# Tuning a helical minibinder against a Clostridium botulinum DinB family protein

The target was a DinB family protein from Clostridium botulinum, or possibly one domain of it.

Target sequence: MLGEFLETYKANRQLTYDILNQLSDEELKKAWTRPGLNSFVKNIKEMISVENAFITAIDNEDMSFDNVPDVFDFSGDLNRDKLLDGLKESDERLEKCINNIKGNKVIKWYDISIALETHLTNLIAHEVFHQGMMAMALYQFGIDIPKSWMESWALPQTIK

The site was a largely hydrophobic helical surface flanked by loops, and the binder was a 63-residue miniprotein with two helices.

Starting binder: GRSRSSRRIQRLYKAFKAGIREIVRIAAEVKENSDDDEEREEIMEILMEIFEELLEFFLRLLR

Predicted structure:
Amino acid sequence: MLGEFLETYKANRQLTYDILNQLSDEELKKAWTRPGLNSFVKNIKEMISVENAFITAIDNEDMSFDNVPDVFDFSGDLNRDKLLDGLKESDERLEKCINNIKGNKVIKWYDISIALETHLTNLIAHEVFHQGMMAMALYQFGIDIPKSWMESWALPQTIK
Amino acid sequence: GRSRSSRRIQRLYKAFKAGIREIVRIAAEVKENSDDDEEREEIMEILMEIFEELLEFFLRLLR
């Protein structure tokens, strides 16, 4: 379970690297027509923040967004280099965390407890959700779909 | 093999991914088939809202 999860998670993460490296700086910061997480940089920053919260929850056996340590300095301008560093460091932290797990864990999610497998599945589901949001934005703006995304998601290239 | 619980978790996740992909494919078709920029933006906003509801629904089912 854990080794297979890491392999799947790393393969999925590569798609995030591919779009982050393919988009221009302007495209990364372009505002989408919605409130909230309305740009590529904001979506990727959210993925980093949530991953770190999930890692901390494994260590604490308690999922909380209130006391998550600030692992990365996201102050100032969000750019490609900051996001690349954050993804790399967070993924290294996740791998180290998972490799140190001994036996089964149960994670407290507020008023319920979930199995470790459920917790990790929620993490990768959150990653997939943000990738889907970004894919829809690519079509909305007429931006090319990365080749690896067309292959992994069976998606057509954008019509311009 | 895998436990009954583990198989349920995997089936739900695979269905979630398939749902994500289908919504994204609708977005691709909207871009392909609409010449009206305002109509496309409106439909895309609706699809993004459906997308967020799908995630919330999945997380509830998985609990």
């Amino acid at each position: 379970m854990l080794g297979e999860f890491l392999e799947t998670y790393k393969a999925n993460r590569q798609l995030t690297y591919d779009i982050l490296n393919q988009l221009s700086d302007e495209e990364l910061k372009k505002a989408w027509t919605r409130p909230g997480l309305n740009s590529f940089v904001k979506n990727i920053k959210e993925m980093i923040s949530v991953e770190n919260a999930f890692i901390t929850a494994i260590d604490n056996e308690d999922m909380s967004f209130d006391n998550v340590p600030d692992v990365f300095d996201f102050s100032g301008d969000l750019n490609r280099d900051k996001l690349l560093d954050g993804l790399k460091e967070s993924d290294e932290r996740l791998e180290k965390c998972i490799n140190n797990i001994k036996g089964n864990k149960v994670i407290k999610w507020y008023d319920i407890s979930i199995a470790l497998e459920t917790h990790l599945t929620n993490l990768i589901a959150h990653e997939v959700f943000h990738q889907g949001m970004m894919a829809m934005a690519l079509y909305q703006f007429g931006i090319d779909i990365p080749k690896s995304w067309m292959e992994s998601w069976a998606l057509p290239q954008t019509i311009k | 093999g895998r436990s009954r619980s583990s198989r349920r978790i995997q089936r739900l996740y695979k269905a979630f991914k398939a749902g994500i992909r289908e919504i994204v494919r609708i977005a691709a078709e909207v871009k392909e088939n609409s010449d009206d920029d305002e109509e496309r933006e409106e439909i895309m906003e609706i699809l993004m809202e459906i997308f967020e509801e799908l995630l919330e629904f999945f997380l509830r089912l998985l609990r």

Both binder helices lay along the target stretch from E117 to Q140. Helix 1 also reached the target segment from W153 to I159, while helix 2 met the target loop carrying T33 and R34. All structures and outcomes here were computed predictions, not measurements.

Each design added swaps to the best sequence so far, called the working design. Swaps always refer to the binder, as do residues not marked as the target's.

## 1. R2D/L47F

With R2D/L47F, the binder was predicted to bind far more weakly than the starting sequence. R2 had formed a salt bridge with target E4, whereas D2 only grazed target M1. F47 gained packing on target M136, but I9 and Y13 lost target T121. Placing an acid near another acid was a plausible cause, although the swaps were not tested separately.

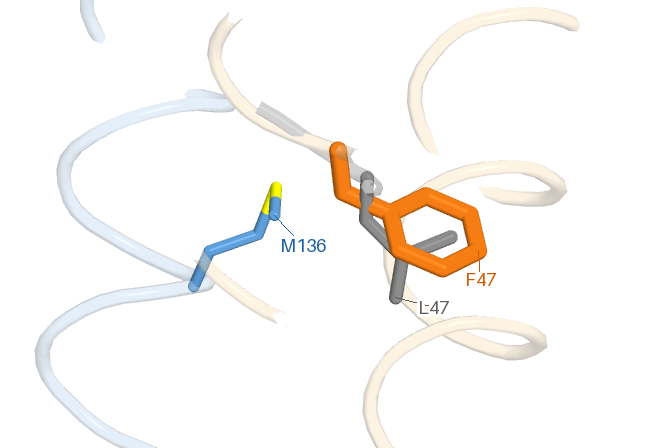
L47F beside target M136, with the old side chain in gray, the new one in orange and the target in blue. Throughout, dashed lines are the polar contacts of just the one model drawn; some don't hold up in repeat predictions, and the text doesn't count them.

## 2. A28N

A28N alone had a strongly negative predicted effect. The small helix 1 alanine had rested against target Y139, and with asparagine there the binder could not be placed reliably. A larger, polar side chain may fit poorly against that ring, and asparagine also favors helices less than alanine does.

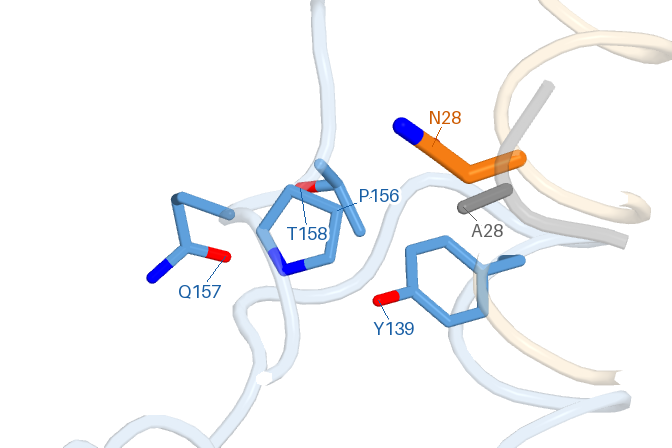
A28N with target Y139, P156, Q157 and T158.

## 3. A28D/M48G

Predicted binding was greatly reduced by A28D/M48G, and no dependable binding arrangement emerged. Aspartate put a charge where alanine had met target Y139. Glycine removed the helix 2 side chain that had covered target M133 and M136. Either could have spoiled hydrophobic packing or destabilized its helix.

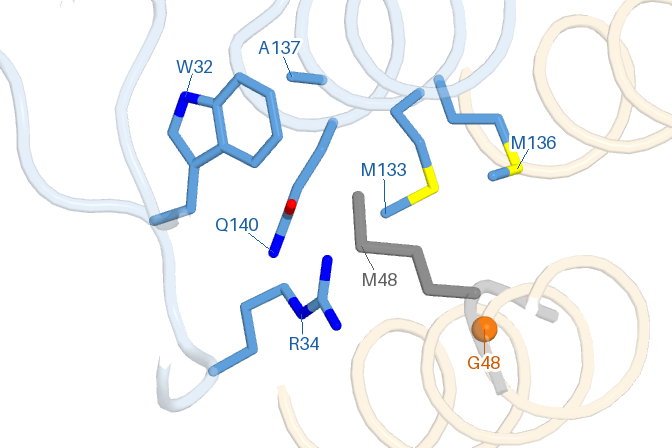
M48G, laid onto the earlier design's pose, near target W32, R34, M133 and M136.

## 4. M44N/F51H

The M44N/F51H design was predicted to bind much more weakly. On helix 2, M44 had touched target M136 and Q140, while F51 had sat among target F129, G132, M133 and M136. The new binding geometry was uncertain, but two polar replacements were probably a poor match for this greasy patch.

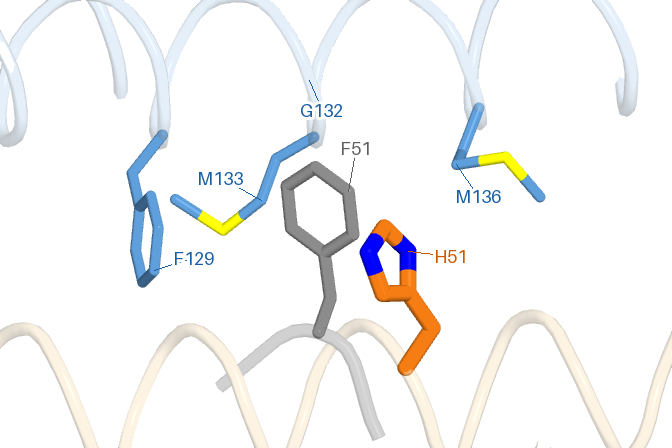
F51H among target F129, G132, M133 and M136.

## 5. R25P/E32T

For R25P/E32T, the predicted effect was large and negative, with no reliable placement of the binder. R25 had hydrogen-bonded to the backbone of target A154, and E32 had leaned on target I159. Proline lacks the amide hydrogen a helix needs, making it the likelier culprit, though threonine may have contributed.

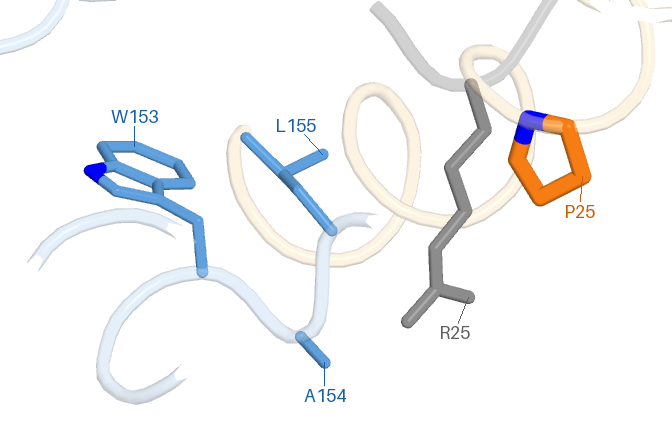
R25P, laid onto the earlier design's pose, beside target W153, A154 and L155.

## 6. I23L/M48F

I23L/M48F improved predicted binding and became the working design. Position 23 only brushed target M136 with either side chain. F48 kept methionine's contacts with target M133 and M136 and extended to target W32 and R34, while E45 picked up target T33. The aromatic ring may have helped by spanning the target's helix and neighboring loop, but the pair did not isolate it.

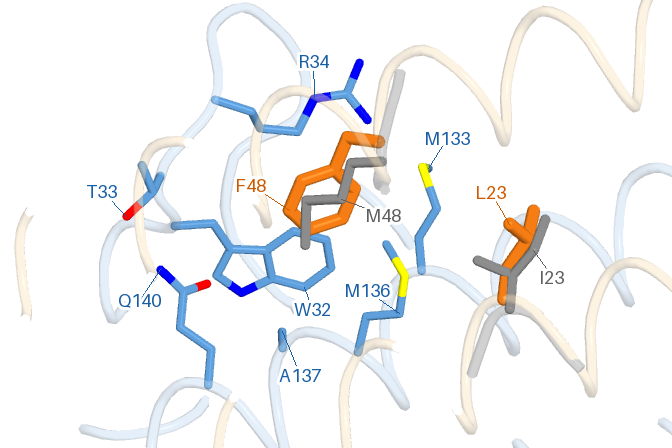
M48F and I23L with target W32, T33, R34, M133 and M136.

## 7. K31M/R63Q

Adding K31M/R63Q gave a design predicted to bind more tightly, and both swaps were carried forward. On helix 1, M31 retained lysine's packing against target Y139 and added target Q140. The terminal Q63 touched target I112, as arginine had. Elsewhere, F58 gained target T121 and E45 lost target T33. Each swap removed a positive charge beside an uncharged target side chain, so either could have helped.

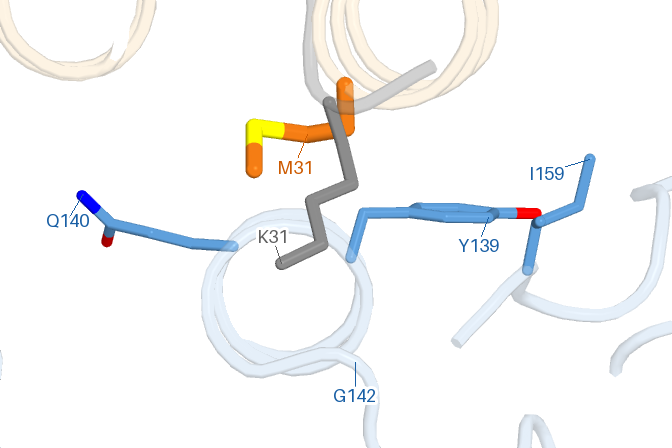
K31M near target Y139, Q140, G142 and I159.

## 8. E52Q/L62Y

E52Q/L62Y sharply reduced predicted binding. Neutral Q52 gave up the salt bridge to target R34 and the packing on target F129. L62 had fitted against target T118 and T121, but the bulkier tyrosine found no consistent partner. The binder shifted, and I9 and Y13 came off target T121, suggesting that one or both original residues helped hold it in register.

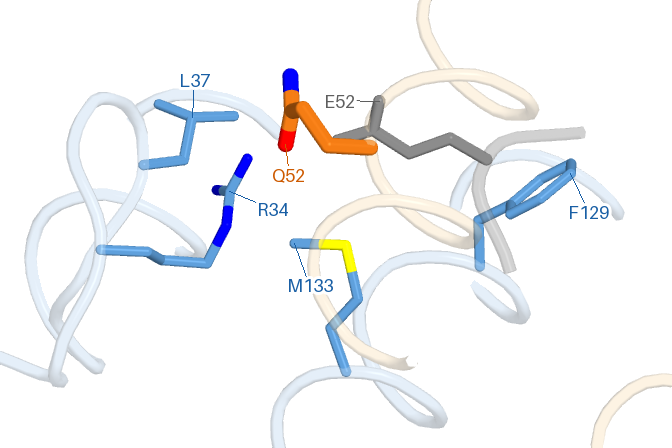
E52Q with target R34, L37, F129 and M133.

## 9. E52D/F58S

The predicted effect of E52D/F58S was strongly negative. D52 still paired with target R34 but no longer lay against target F129. F58 had covered target T121 and A125, whereas S58 met target F129 in a displaced binder. Keeping the salt bridge was therefore not enough, and the shorter acid, the missing ring or both probably cost important packing.

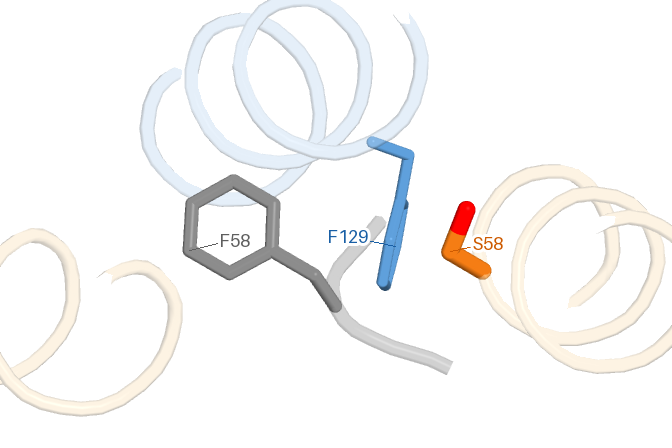
F58S beside target F129, with the old binder laid onto the new pose.

## 10. L55H

With L55H alone, the design was predicted to bind far more weakly. Leucine had rested on target F129. Histidine kept that contact and added hydrogen bonds to target H126 and H130, but the binder moved: S6 lost its hydrogen bond to target E117, and I9 and Y13 left target T121. The new polar contacts apparently did not make up for the disturbed fit.

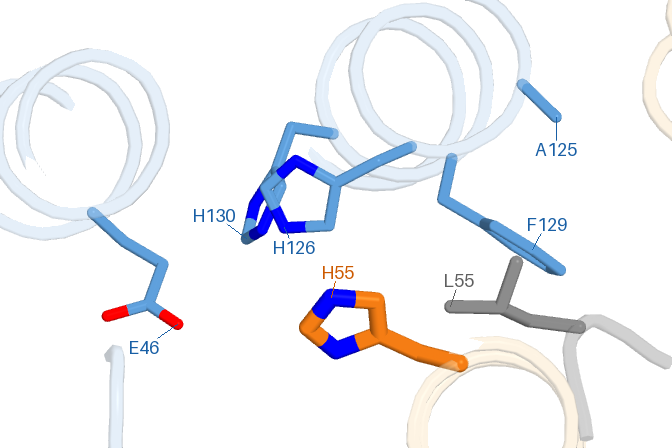
L55H among target E46, A125, H126, F129 and H130.

## 11. L47W/Q63V

Predicted binding was reduced with L47W/Q63V. Both positions kept their partners, target M136 for W47 and target I112 for V63. Helix 1 gained some packing, but R25 lost its hydrogen bond to the backbone of target A154. The large tryptophan may have nudged that end of the interface, though the contacts did not single out either swap.

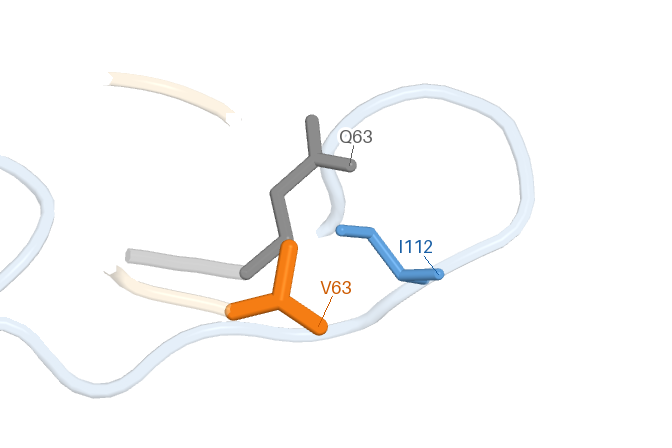
Q63V next to target I112.

## 12. E41G/I50E

E41G/I50E left predicted binding essentially unchanged and was not kept. E41 had only skimmed target T33, and position 50 had no lasting target contact before or after. R40 gained a hydrogen bond to the backbone of target Q140, while K17 lost target V128. These helix 2 positions probably tolerated drastic swaps because they contributed little to the interface.

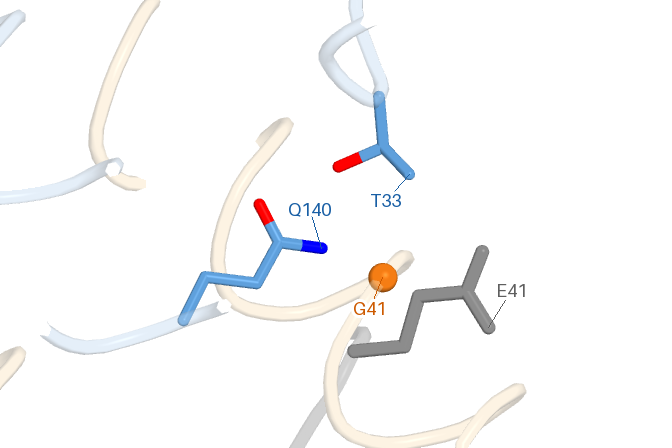
E41G near target T33 and Q140.

## 13. Y13F

The predicted effect of Y13F was neutral, so tyrosine stayed. Phenylalanine covered the same target residues, T121, I124, A125 and V128. This suggested that the ring did the work at this helix 1 position and the hydroxyl added little.

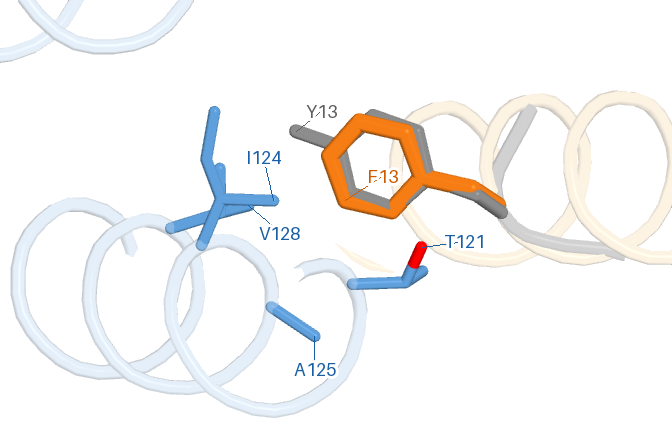
Y13F against target T121, I124, A125 and V128.

## 14. I20V/L23I

I20V/L23I was predicted to bind about as tightly as the working design and was not adopted. The smaller V20 still reached target V128 and W153. I23 and V24 gained packing on target M136 as F51 lost it. Restoring isoleucine at 23 without an evident cost pointed toward M48F as the useful swap in design 6, although I20V complicated the comparison.

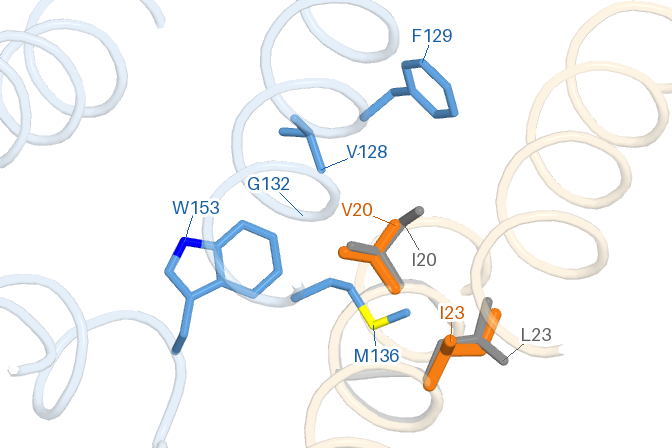
I20V and L23I with target V128, F129, G132, M136 and W153.

## 15. F51L

F51L had a positive predicted effect and joined the working design. Leucine preserved the ring's contacts with target F129, G132, M133 and M136. Around it, V24 gained target M136, L55 gained target H126, and E41 formed a hydrogen bond with target T33. A smaller side chain that remained hydrophobic seemingly let both helices settle more snugly.

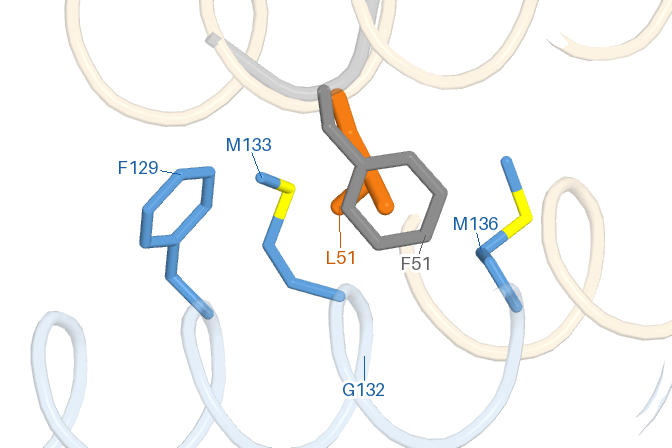
F51L among target F129, G132, M133 and M136.

## 16. R25Y

The R25Y design was predicted to bind more weakly. Tyrosine maintained the hydrogen bond to the backbone of target A154 and added packing on target L155 and P156. Farther away, R2 lost a salt bridge with target E117, and E41 lost its hydrogen bond to target T33. With gains as well as losses, the contacts did not clearly explain the result.

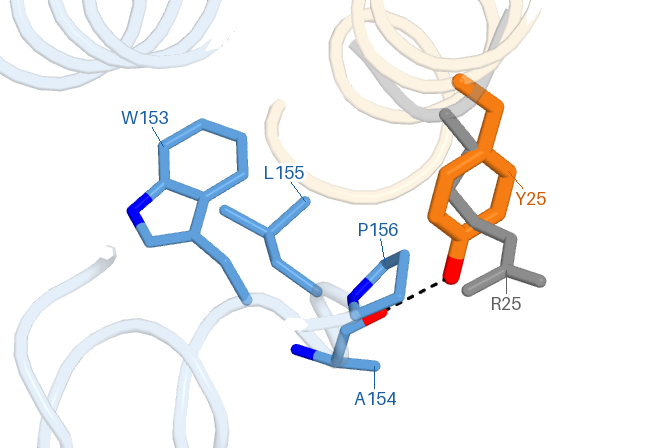
R25Y beside target W153, A154, L155 and P156.

## 17. R60K

Predicted binding was about the same with R60K, and arginine was retained. Neither side chain engaged the target consistently from this spot late in helix 2, and the swap preserved the positive charge.

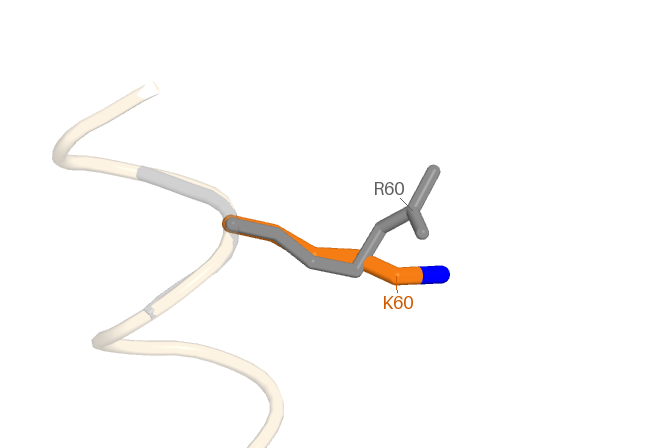
R60K, with no target residue close enough to be drawn.

## 18. L59M/L62P

L59M/L62P greatly reduced predicted binding. L59 had met target N122, and L62 had met target T118 and T121. In the repositioned binder, M59 lay against target F54, F65 and H126, and P62 against target I112, while R2 and S6 lost their polar links to target E117. Proline may have distorted the end of helix 2, but methionine could share the blame.

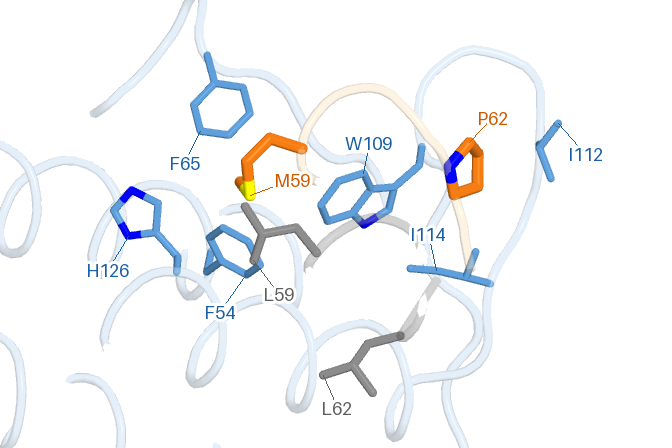
L59M and L62P near target F54, F65, I112 and H126, with the old binder laid onto the new pose.

## 19. L12R/F16I

For L12R/F16I, the predicted effect was negative. L12 had made no stable target contact, whereas R12 reached target T121 and formed a salt bridge with target E117. R8 also paired with that glutamate, while R2 and S6 lost their bonds to it. I16 kept target A125 but lacked the ring's reach to target V128. Rearranged charge pairing, thinner packing or both may have been responsible.

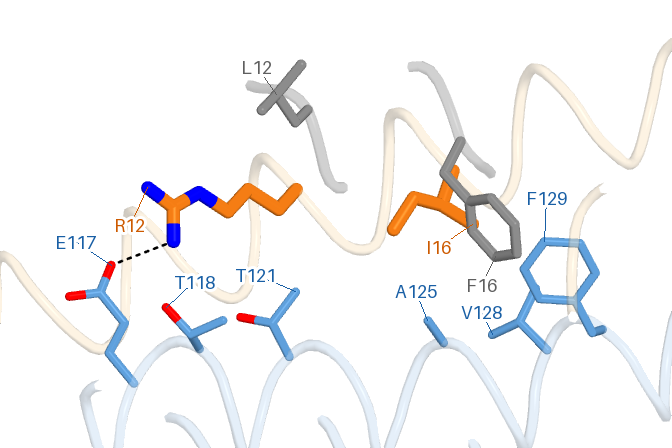
F16I and L12R with target E117, T121, A125 and V128.

## The final design and what this target wants

The best sequence was design 15, carrying I23L/K31M/M48F/F51L/R63Q. It was predicted to bind far more tightly than the starting binder, and its interface was modelled with confidence.

Final binder: GRSRSSRRIQRLYKAFKAGIRELVRIAAEVMENSDDDEEREEIMEILFEILEELLEFFLRLLQ

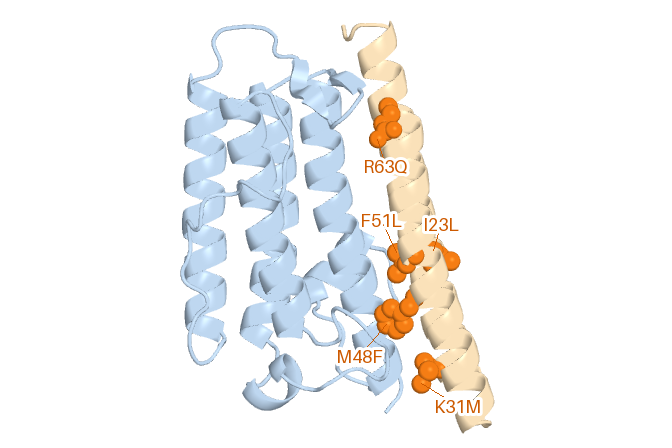
The whole final complex, with the target in pale blue, the binder in pale orange and the side chains that differ from the start as orange spheres.

The predictions favored well-fitted hydrophobic side chains over target F129, G132, M133 and M136. That meant leucine over phenylalanine at binder position 51, leucine over histidine at 55, and probably phenylalanine at 48 to reach target W32 and R34. Beside target Y139, they favored a small alanine at 28, with methionine at 31 supported only as part of a pair.

Along target T118 to V128, the preferred designs kept aromatic rings at 13, 16 and 58 and leucines at 59 and 62, with tyrosine and phenylalanine interchangeable at 13. Polar contacts framed this packing: R2 with target E4 and E117, S6 with target E117, R25 with the backbone of target A154, and E52 with target R34. Several of these positions were changed only in pairs, and S6 not at all, so their individual importance remained uncertain.

The predictions argued against polar replacements in the hydrophobic center, prolines within the helices, tyrosine at 25 and, less certainly, large aromatics at 47. Above all, they favored keeping helix 1 seated against target E117 and T121. Every design that lost both the S6 hydrogen bond and the I9 packing there was predicted to bind more weakly, whatever new contacts it made.